The target is a CBS domain-containing protein from Bdellovibrionota.

Target sequence: MQVSEVMHKGVSTVQIHDSIKKVAALMKREDIGAVPVYKNERPVGFVTDRDIVVSCVAHGHATDDPISHAMTRDIVFVREGDDITMATKIMRENQISRLLVVNESEQPVGMLTLQDLTKYSNDQNLKAETITEIKR

Starting binder: SFAALLPMLRRVKNWTELFFAYLDFKEAAGDLDPEEVSEFLRAFLRAIREFFRRERRRRRRRQ

All structures and outcomes here are computed predictions, untested by experiment.

## Candidate 1

Problem: How does the binder mutation Tyr22Thr affect predicted binding?

Solution: Very negatively. Tyr22, on helix 2, only grazes target Cys56, yet threonine leaves no reliably modelled complex. So slight a contact does not explain the loss.

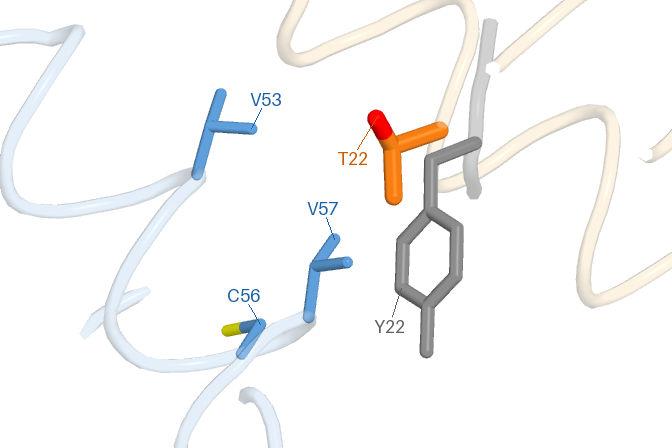
Tyr22Thr overlaid on the earlier pose, with the old side chain gray, the new one orange, and target Val53, Cys56 and Val57 blue. Throughout, dashed lines are the polar contacts of just the one model drawn; the text goes by what most predictions agree on, which may be fewer bonds.

## Candidate 2

Problem: Would dropping Phe52Asp mean missing a better predicted binder?

Solution: No, it fares about the same, so the starting design stays. On helix 3, packing against target Arg50 becomes a salt bridge. Packing grows elsewhere, but binder Thr16 loses its hydrogen bonds to target Asp49 and its contact with Met27, so the changes may cancel.

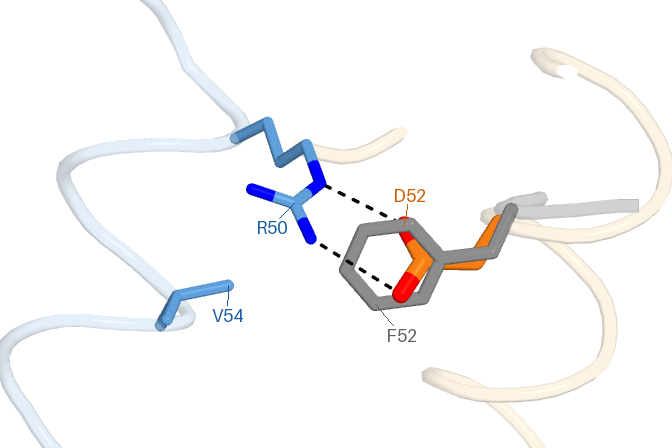
Phe52Asp beside target Arg50 and Val54.

## Candidate 3

Problem: Is Arg42Gln predicted to bind more strongly or weakly than the running best?

Solution: More weakly, with an uncertain pose. Arg42, on helix 3, has no lasting hold on the target, so contacts offer no explanation.

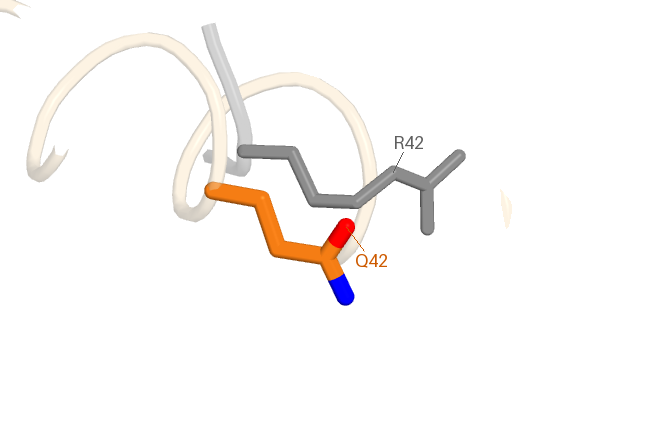
Arg42Gln, with no target residue close enough to draw.

## Candidate 4

Problem: What is the effect of Trp15Lys on predicted binding?

Solution: Strongly negative. Trp15, on helix 2, lies against target Asp49, Arg50 and Val53, whereas the mutant fails to dock reliably. Lysine probably cannot replace the broad ring, and target Arg50 may repel it.

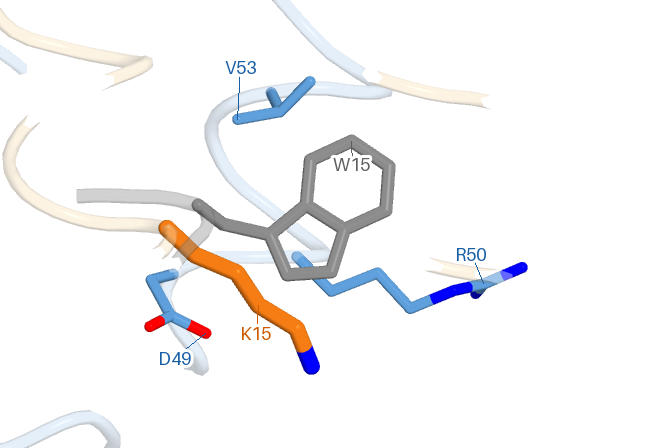
Trp15Lys beside target Asp49, Arg50 and Val53.

## Candidate 5

Problem: Would discarding the combination of Leu18Met, Phe20Leu and Phe52Tyr sacrifice a better binder?

Solution: No, predicted binding falls sharply. Originally, Leu18 brushes target Val53, Phe20 covers target Ala24, Ala25 and Lys28, and Phe52 meets target Arg50. The mutant has no dependable pose. Losing the Phe20 ring from helix 2 may matter, but that change is not isolated.

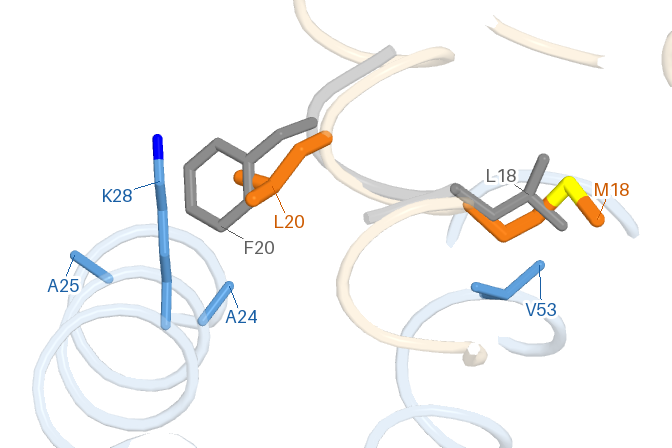
Phe20Leu and Leu18Met beside target Ala24, Ala25, Lys28 and Val53.

## Candidate 6

Problem: Does Trp15Phe with Phe44Trp make a stronger or weaker predicted binder?

Solution: Much weaker, with no settled placement. The ring against target Asp49, Arg50 and Val53 shrinks, while the helix 3 ring against target Val57 grows. Either lost coverage or crowding could be responsible.

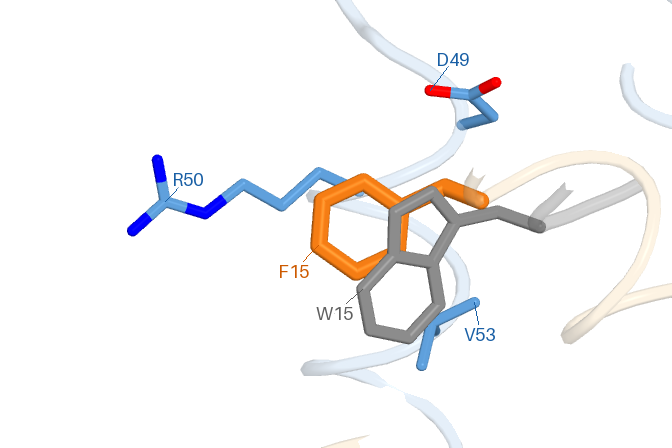
Trp15Phe beside target Asp49, Arg50 and Val53.

## Candidate 7

Problem: How do Asn14Asp and Phe19Ser together affect predicted binding?

Solution: Very negatively, and docking becomes unreliable. Phe19, on helix 2, fills a largely nonpolar patch of target Ile20, Ala24, Ile52, Cys56 and Thr63, which serine probably leaves empty. Binder loop residue Asn14 skims target Asp49, so aspartate could add repulsion.

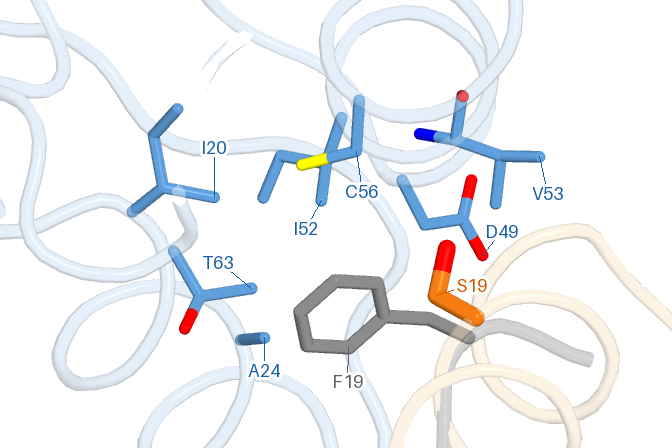
Phe19Ser overlaid on the earlier pose, near target Ile20, Ala24, Ile52, Cys56 and Thr63.

## Candidate 8

Problem: Would skipping the combination of Leu18Met, Phe19Gly and Arg61Thr mean missing a better binder?

Solution: No, predicted binding is far worse, with no clear pose. Leu18 hardly reaches target Val53, and Arg61 on helix 3 makes no sustained contact. Removing Phe19 from the target's nonpolar patch is the likeliest cause, though unproven.

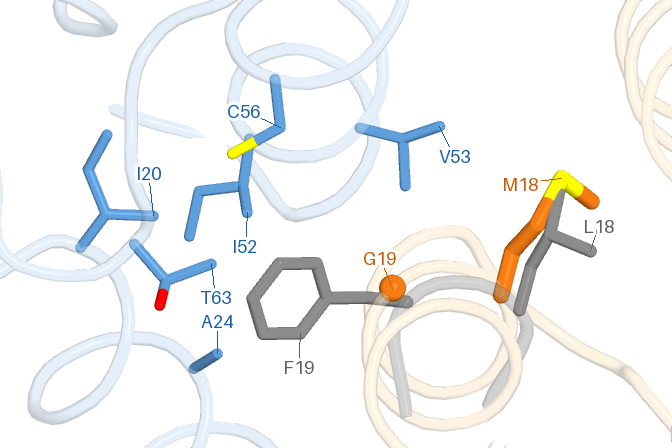
Phe19Gly and Leu18Met overlaid on the earlier pose, near target Ile20, Ala24, Ile52 and Val53.

## Candidate 9

Problem: Is Phe44Tyr with Ile48Leu a stronger or weaker predicted binder than the running best?

Solution: Neither, and the pair is not kept. On helix 3, tyrosine rests on target Val57 as phenylalanine does, and position 48 still only brushes target Val53 and Val57.

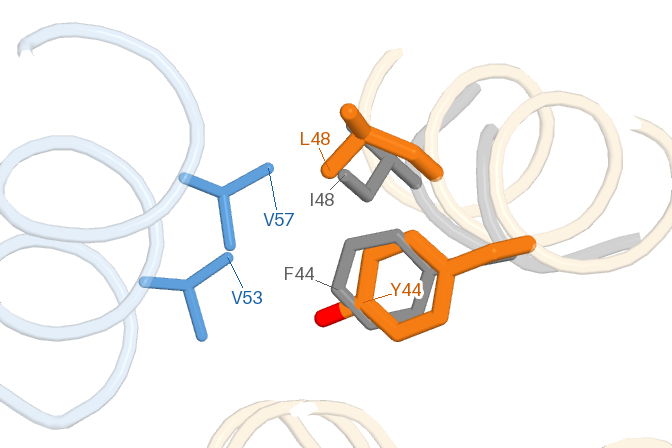
Phe44Tyr and Ile48Leu beside target Val53 and Val57.

## Candidate 10

Problem: What is the effect of Thr16Arg with Arg61Thr on predicted binding?

Solution: Strongly negative, leaving the pose unresolved. Thr16, on helix 2, fits against target Met27, Lys28 and Asp49, hydrogen bonding to the last. Arginine may be too long there, or repelled by that lysine. Binder Arg61 lacks a steady partner, but its mutation could also contribute.

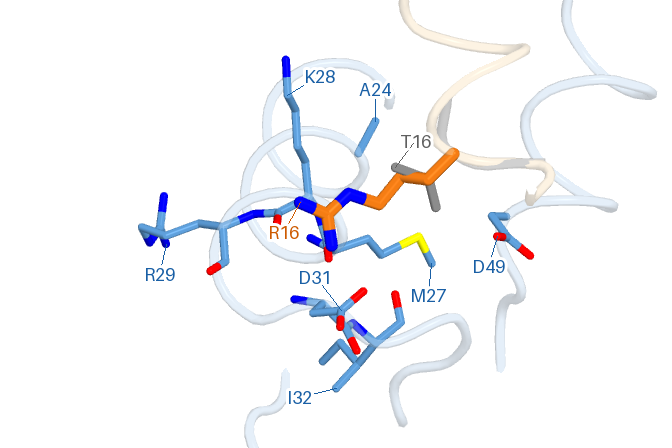
Thr16Arg overlaid on the earlier pose, near target Met27, Lys28 and Asp49.

## Candidate 11

Problem: Would dropping the combination of Thr16Ile, Lys26Gln and Phe52Asp mean missing a better binder?

Solution: Yes, predicted binding improves greatly, and all three enter the running best. Ile16 gives up threonine's hydrogen bonds but still nestles against target Met27, Lys28 and Asp49, suggesting that nonpolar packing suffices. Further along helix 2, Lys26 only grazes target Thr63, whereas Gln26 hydrogen bonds to the backbone of target Gly60.

Asp52 forms a salt bridge with target Arg50 as binder Glu55 loses its own. Binder Leu18, Phe19 and Tyr22 gain packing on target Val53, Lys21 and Cys56, respectively. Phe52Asp alone is neutral, so the gain presumably needs at least one of the other mutations.

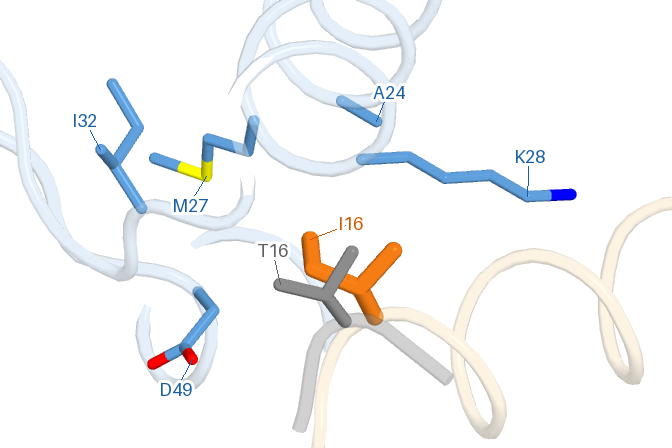
Thr16Ile beside target Ala24, Met27, Lys28 and Asp49.

## Candidate 12

Problem: Does Gln26His with Gln63Lys make a stronger or weaker predicted binder?

Solution: Much weaker, without a trustworthy pose. Histidine may miss glutamine's hydrogen bond to target Gly60. The binder's terminal Gln63 has no stable contact in the running best, but added positive charge there could also hurt.

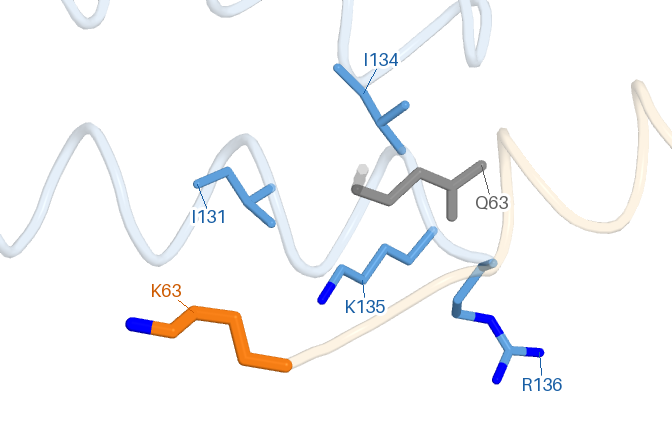
Gln63Lys overlaid on the earlier pose, near target Ile131, Ile134, Lys135 and Arg136.

## Candidate 13

Problem: How do Phe2Ala and Phe44Leu together affect predicted binding?

Solution: Positively, and both carry forward. Phe44 touches target Val53 and Val57, and leucine keeps only the latter. Binder Tyr22 and Ile48 now reach that valine too, while binder Leu45 leaves it. The smaller side chain may let its neighbours settle closer, although Phe2Ala, away from the interface on helix 1, could share the credit.

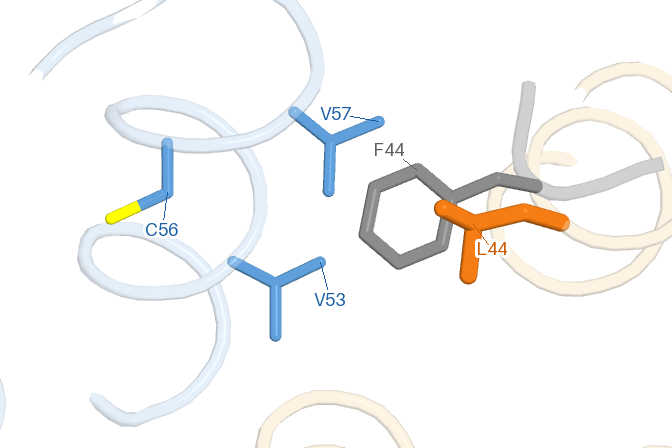
Phe44Leu beside target Val53, Cys56 and Val57.

## Candidate 14

Problem: Would discarding Ile16Trp with Gln63Ile sacrifice a better binder?

Solution: No, predicted binding drops steeply and placement becomes uncertain. Tryptophan probably overfills the space Ile16 occupies among target Ala24, Met27, Lys28 and Asp49. In this running best, Gln63 touches target Phe46 and Ile96 and hydrogen bonds to the target backbone at Val76 and Arg98, which isoleucine's side chain cannot do.

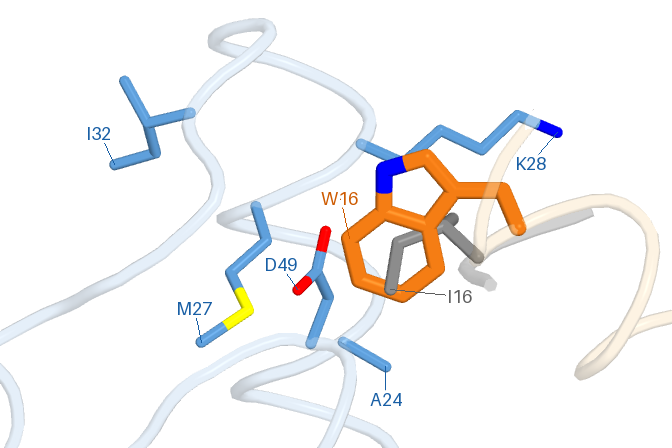
Ile16Trp beside target Ala24, Met27, Lys28 and Asp49.

## Candidate 15

Problem: Do Trp15Ala, Ile16Val and Leu23Gly together strengthen or weaken predicted binding?

Solution: They weaken it greatly, leaving no convincing complex. All three trim helix 2: Trp15 against target Asp49, Arg50 and Val53, Ile16 around target Met27, and Leu23 against target Lys21 and Thr63. Lost packing is the probable cause, and glycine may also loosen the helix.

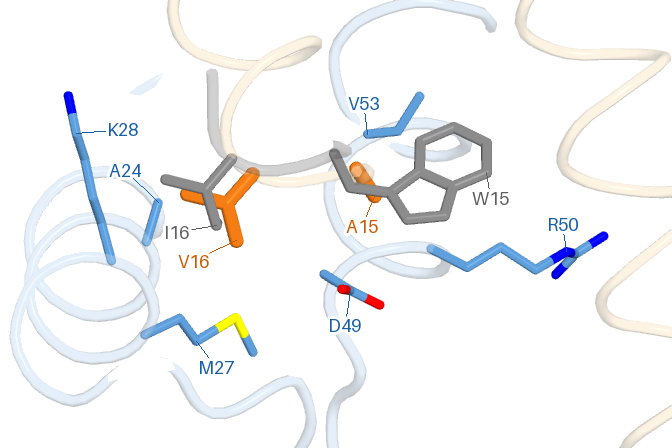
Ile16Val and Trp15Ala beside target Met27, Lys28, Asp49, Arg50 and Val53.

## Candidate 16

Problem: What is the joint effect of Phe19Ile, Phe20Ile and Asp52Pro on predicted binding?

Solution: Strongly negative, with no reliable docking. Branched isoleucines may fit poorly where Phe19 meets target Ile20 and Ile52 and Phe20 covers target Ala24 and Lys28. Proline also forfeits the salt bridge to target Arg50 and may distort helix 3.

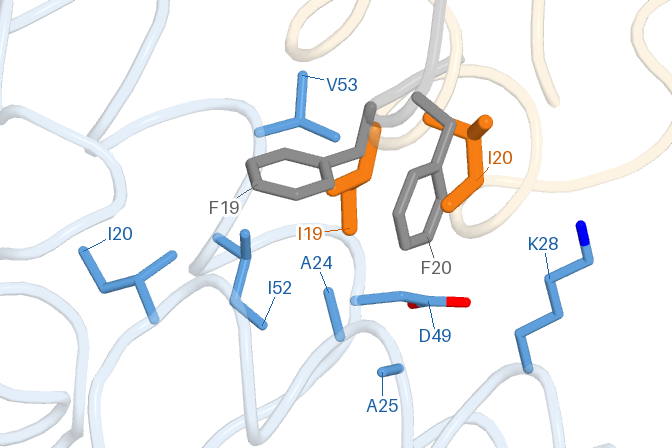
Phe19Ile and Phe20Ile beside target Ile20, Ala24, Lys28 and Ile52.

## Candidate 17

Problem: Would dropping Leu41His mean missing a better binder?

Solution: Yes, predicted binding improves, and the mutation is kept. Leu41, on helix 3, has no steady partner, but histidine hydrogen bonds to the backbone of target Val57, plausibly anchoring this edge. Binder Leu45 also gains packing on target Val57 and Ala58, and binder Tyr22 on target Thr63.

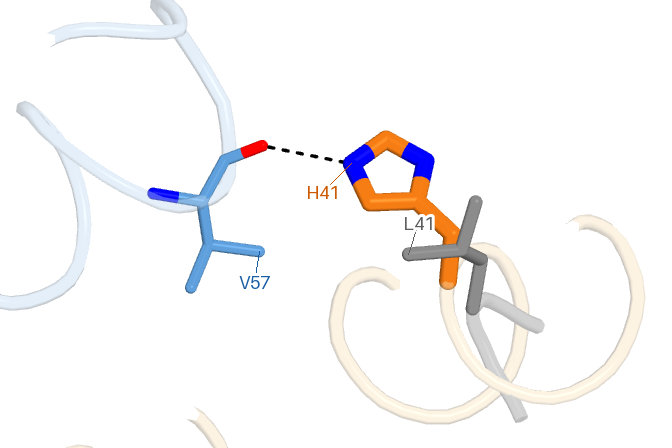
Leu41His beside target Val57.

## Candidate 18

Problem: Do Glu27Ala, Asp31Gly and Leu32Met together make a stronger or weaker predicted binder?

Solution: Neither, so the running best stands. These positions, on helix 2 and the following loop, make no lasting target contact before or after.

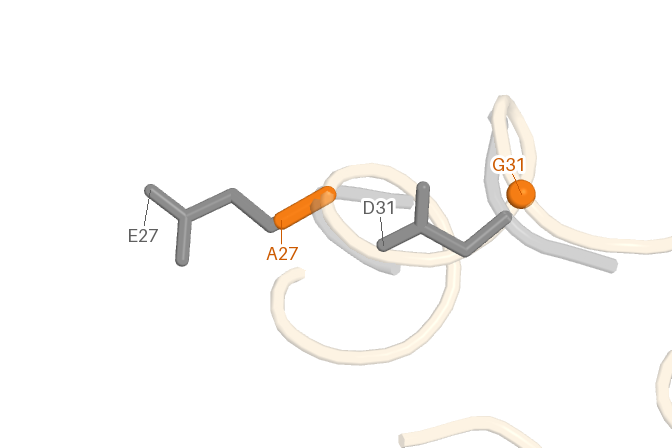
Glu27Ala and Asp31Gly, with no target residue close enough to draw.

## Candidate 19

Problem: What is the effect of Leu23Met on predicted binding?

Solution: Roughly neutral, and leucine stays. Methionine retains the helix 2 contact with target Lys21 but loses target Thr63, suggesting some tolerance for another nonpolar side chain.

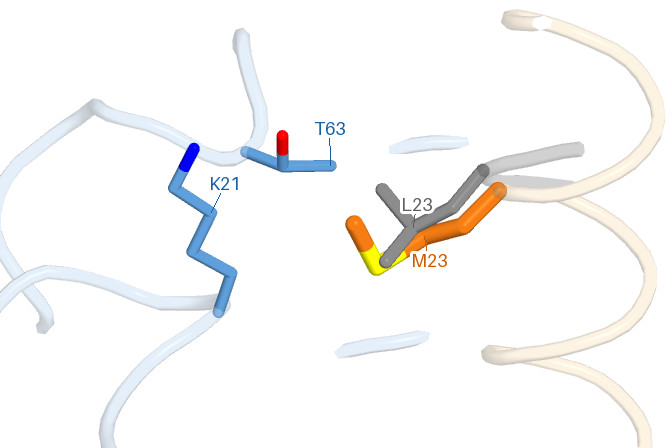
Leu23Met beside target Lys21 and Thr63.

## What the predictions favor

The best design overall carries Phe2Ala, Thr16Ile, Lys26Gln, Leu41His, Phe44Leu and Phe52Asp, and is predicted to bind far better than the start.

Final binder: SAAALLPMLRRVKNWIELFFAYLDFQEAAGDLDPEEVSEFHRALLRAIREFDRRERRRRRRRQ

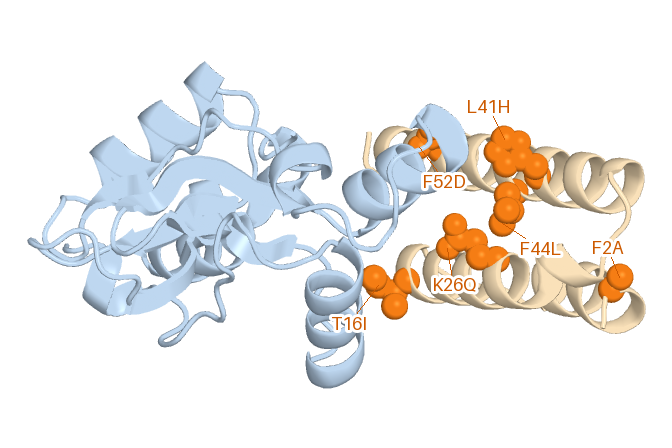
The final complex, with the target pale blue, the binder pale orange and the mutated side chains as orange spheres.

The predictions favor a broad, aromatic-rich face on binder helix 2: Trp15 over target Asp49, Arg50 and Val53, Phe19 in the patch around target Ile20 and Ile52, Phe20 on target Ala24 and Lys28, and Tyr22 on target Cys56, Val57 and Thr63. Medium-sized nonpolar side chains suit binder positions 16, 18 and 23.

On helix 3, they favor aliphatic residues at 44, 45 and 48 around target Val57, with His41 bonding to its backbone. Binder position 52 can meet target Arg50 with either aspartate or phenylalanine.

They disfavor shrinking the helix 2 aromatics or placing arginine or tryptophan at 16, although among these only Trp15Lys and Tyr22Thr are tested alone. Binder Arg42 is also best retained, despite having no steady contact with the target.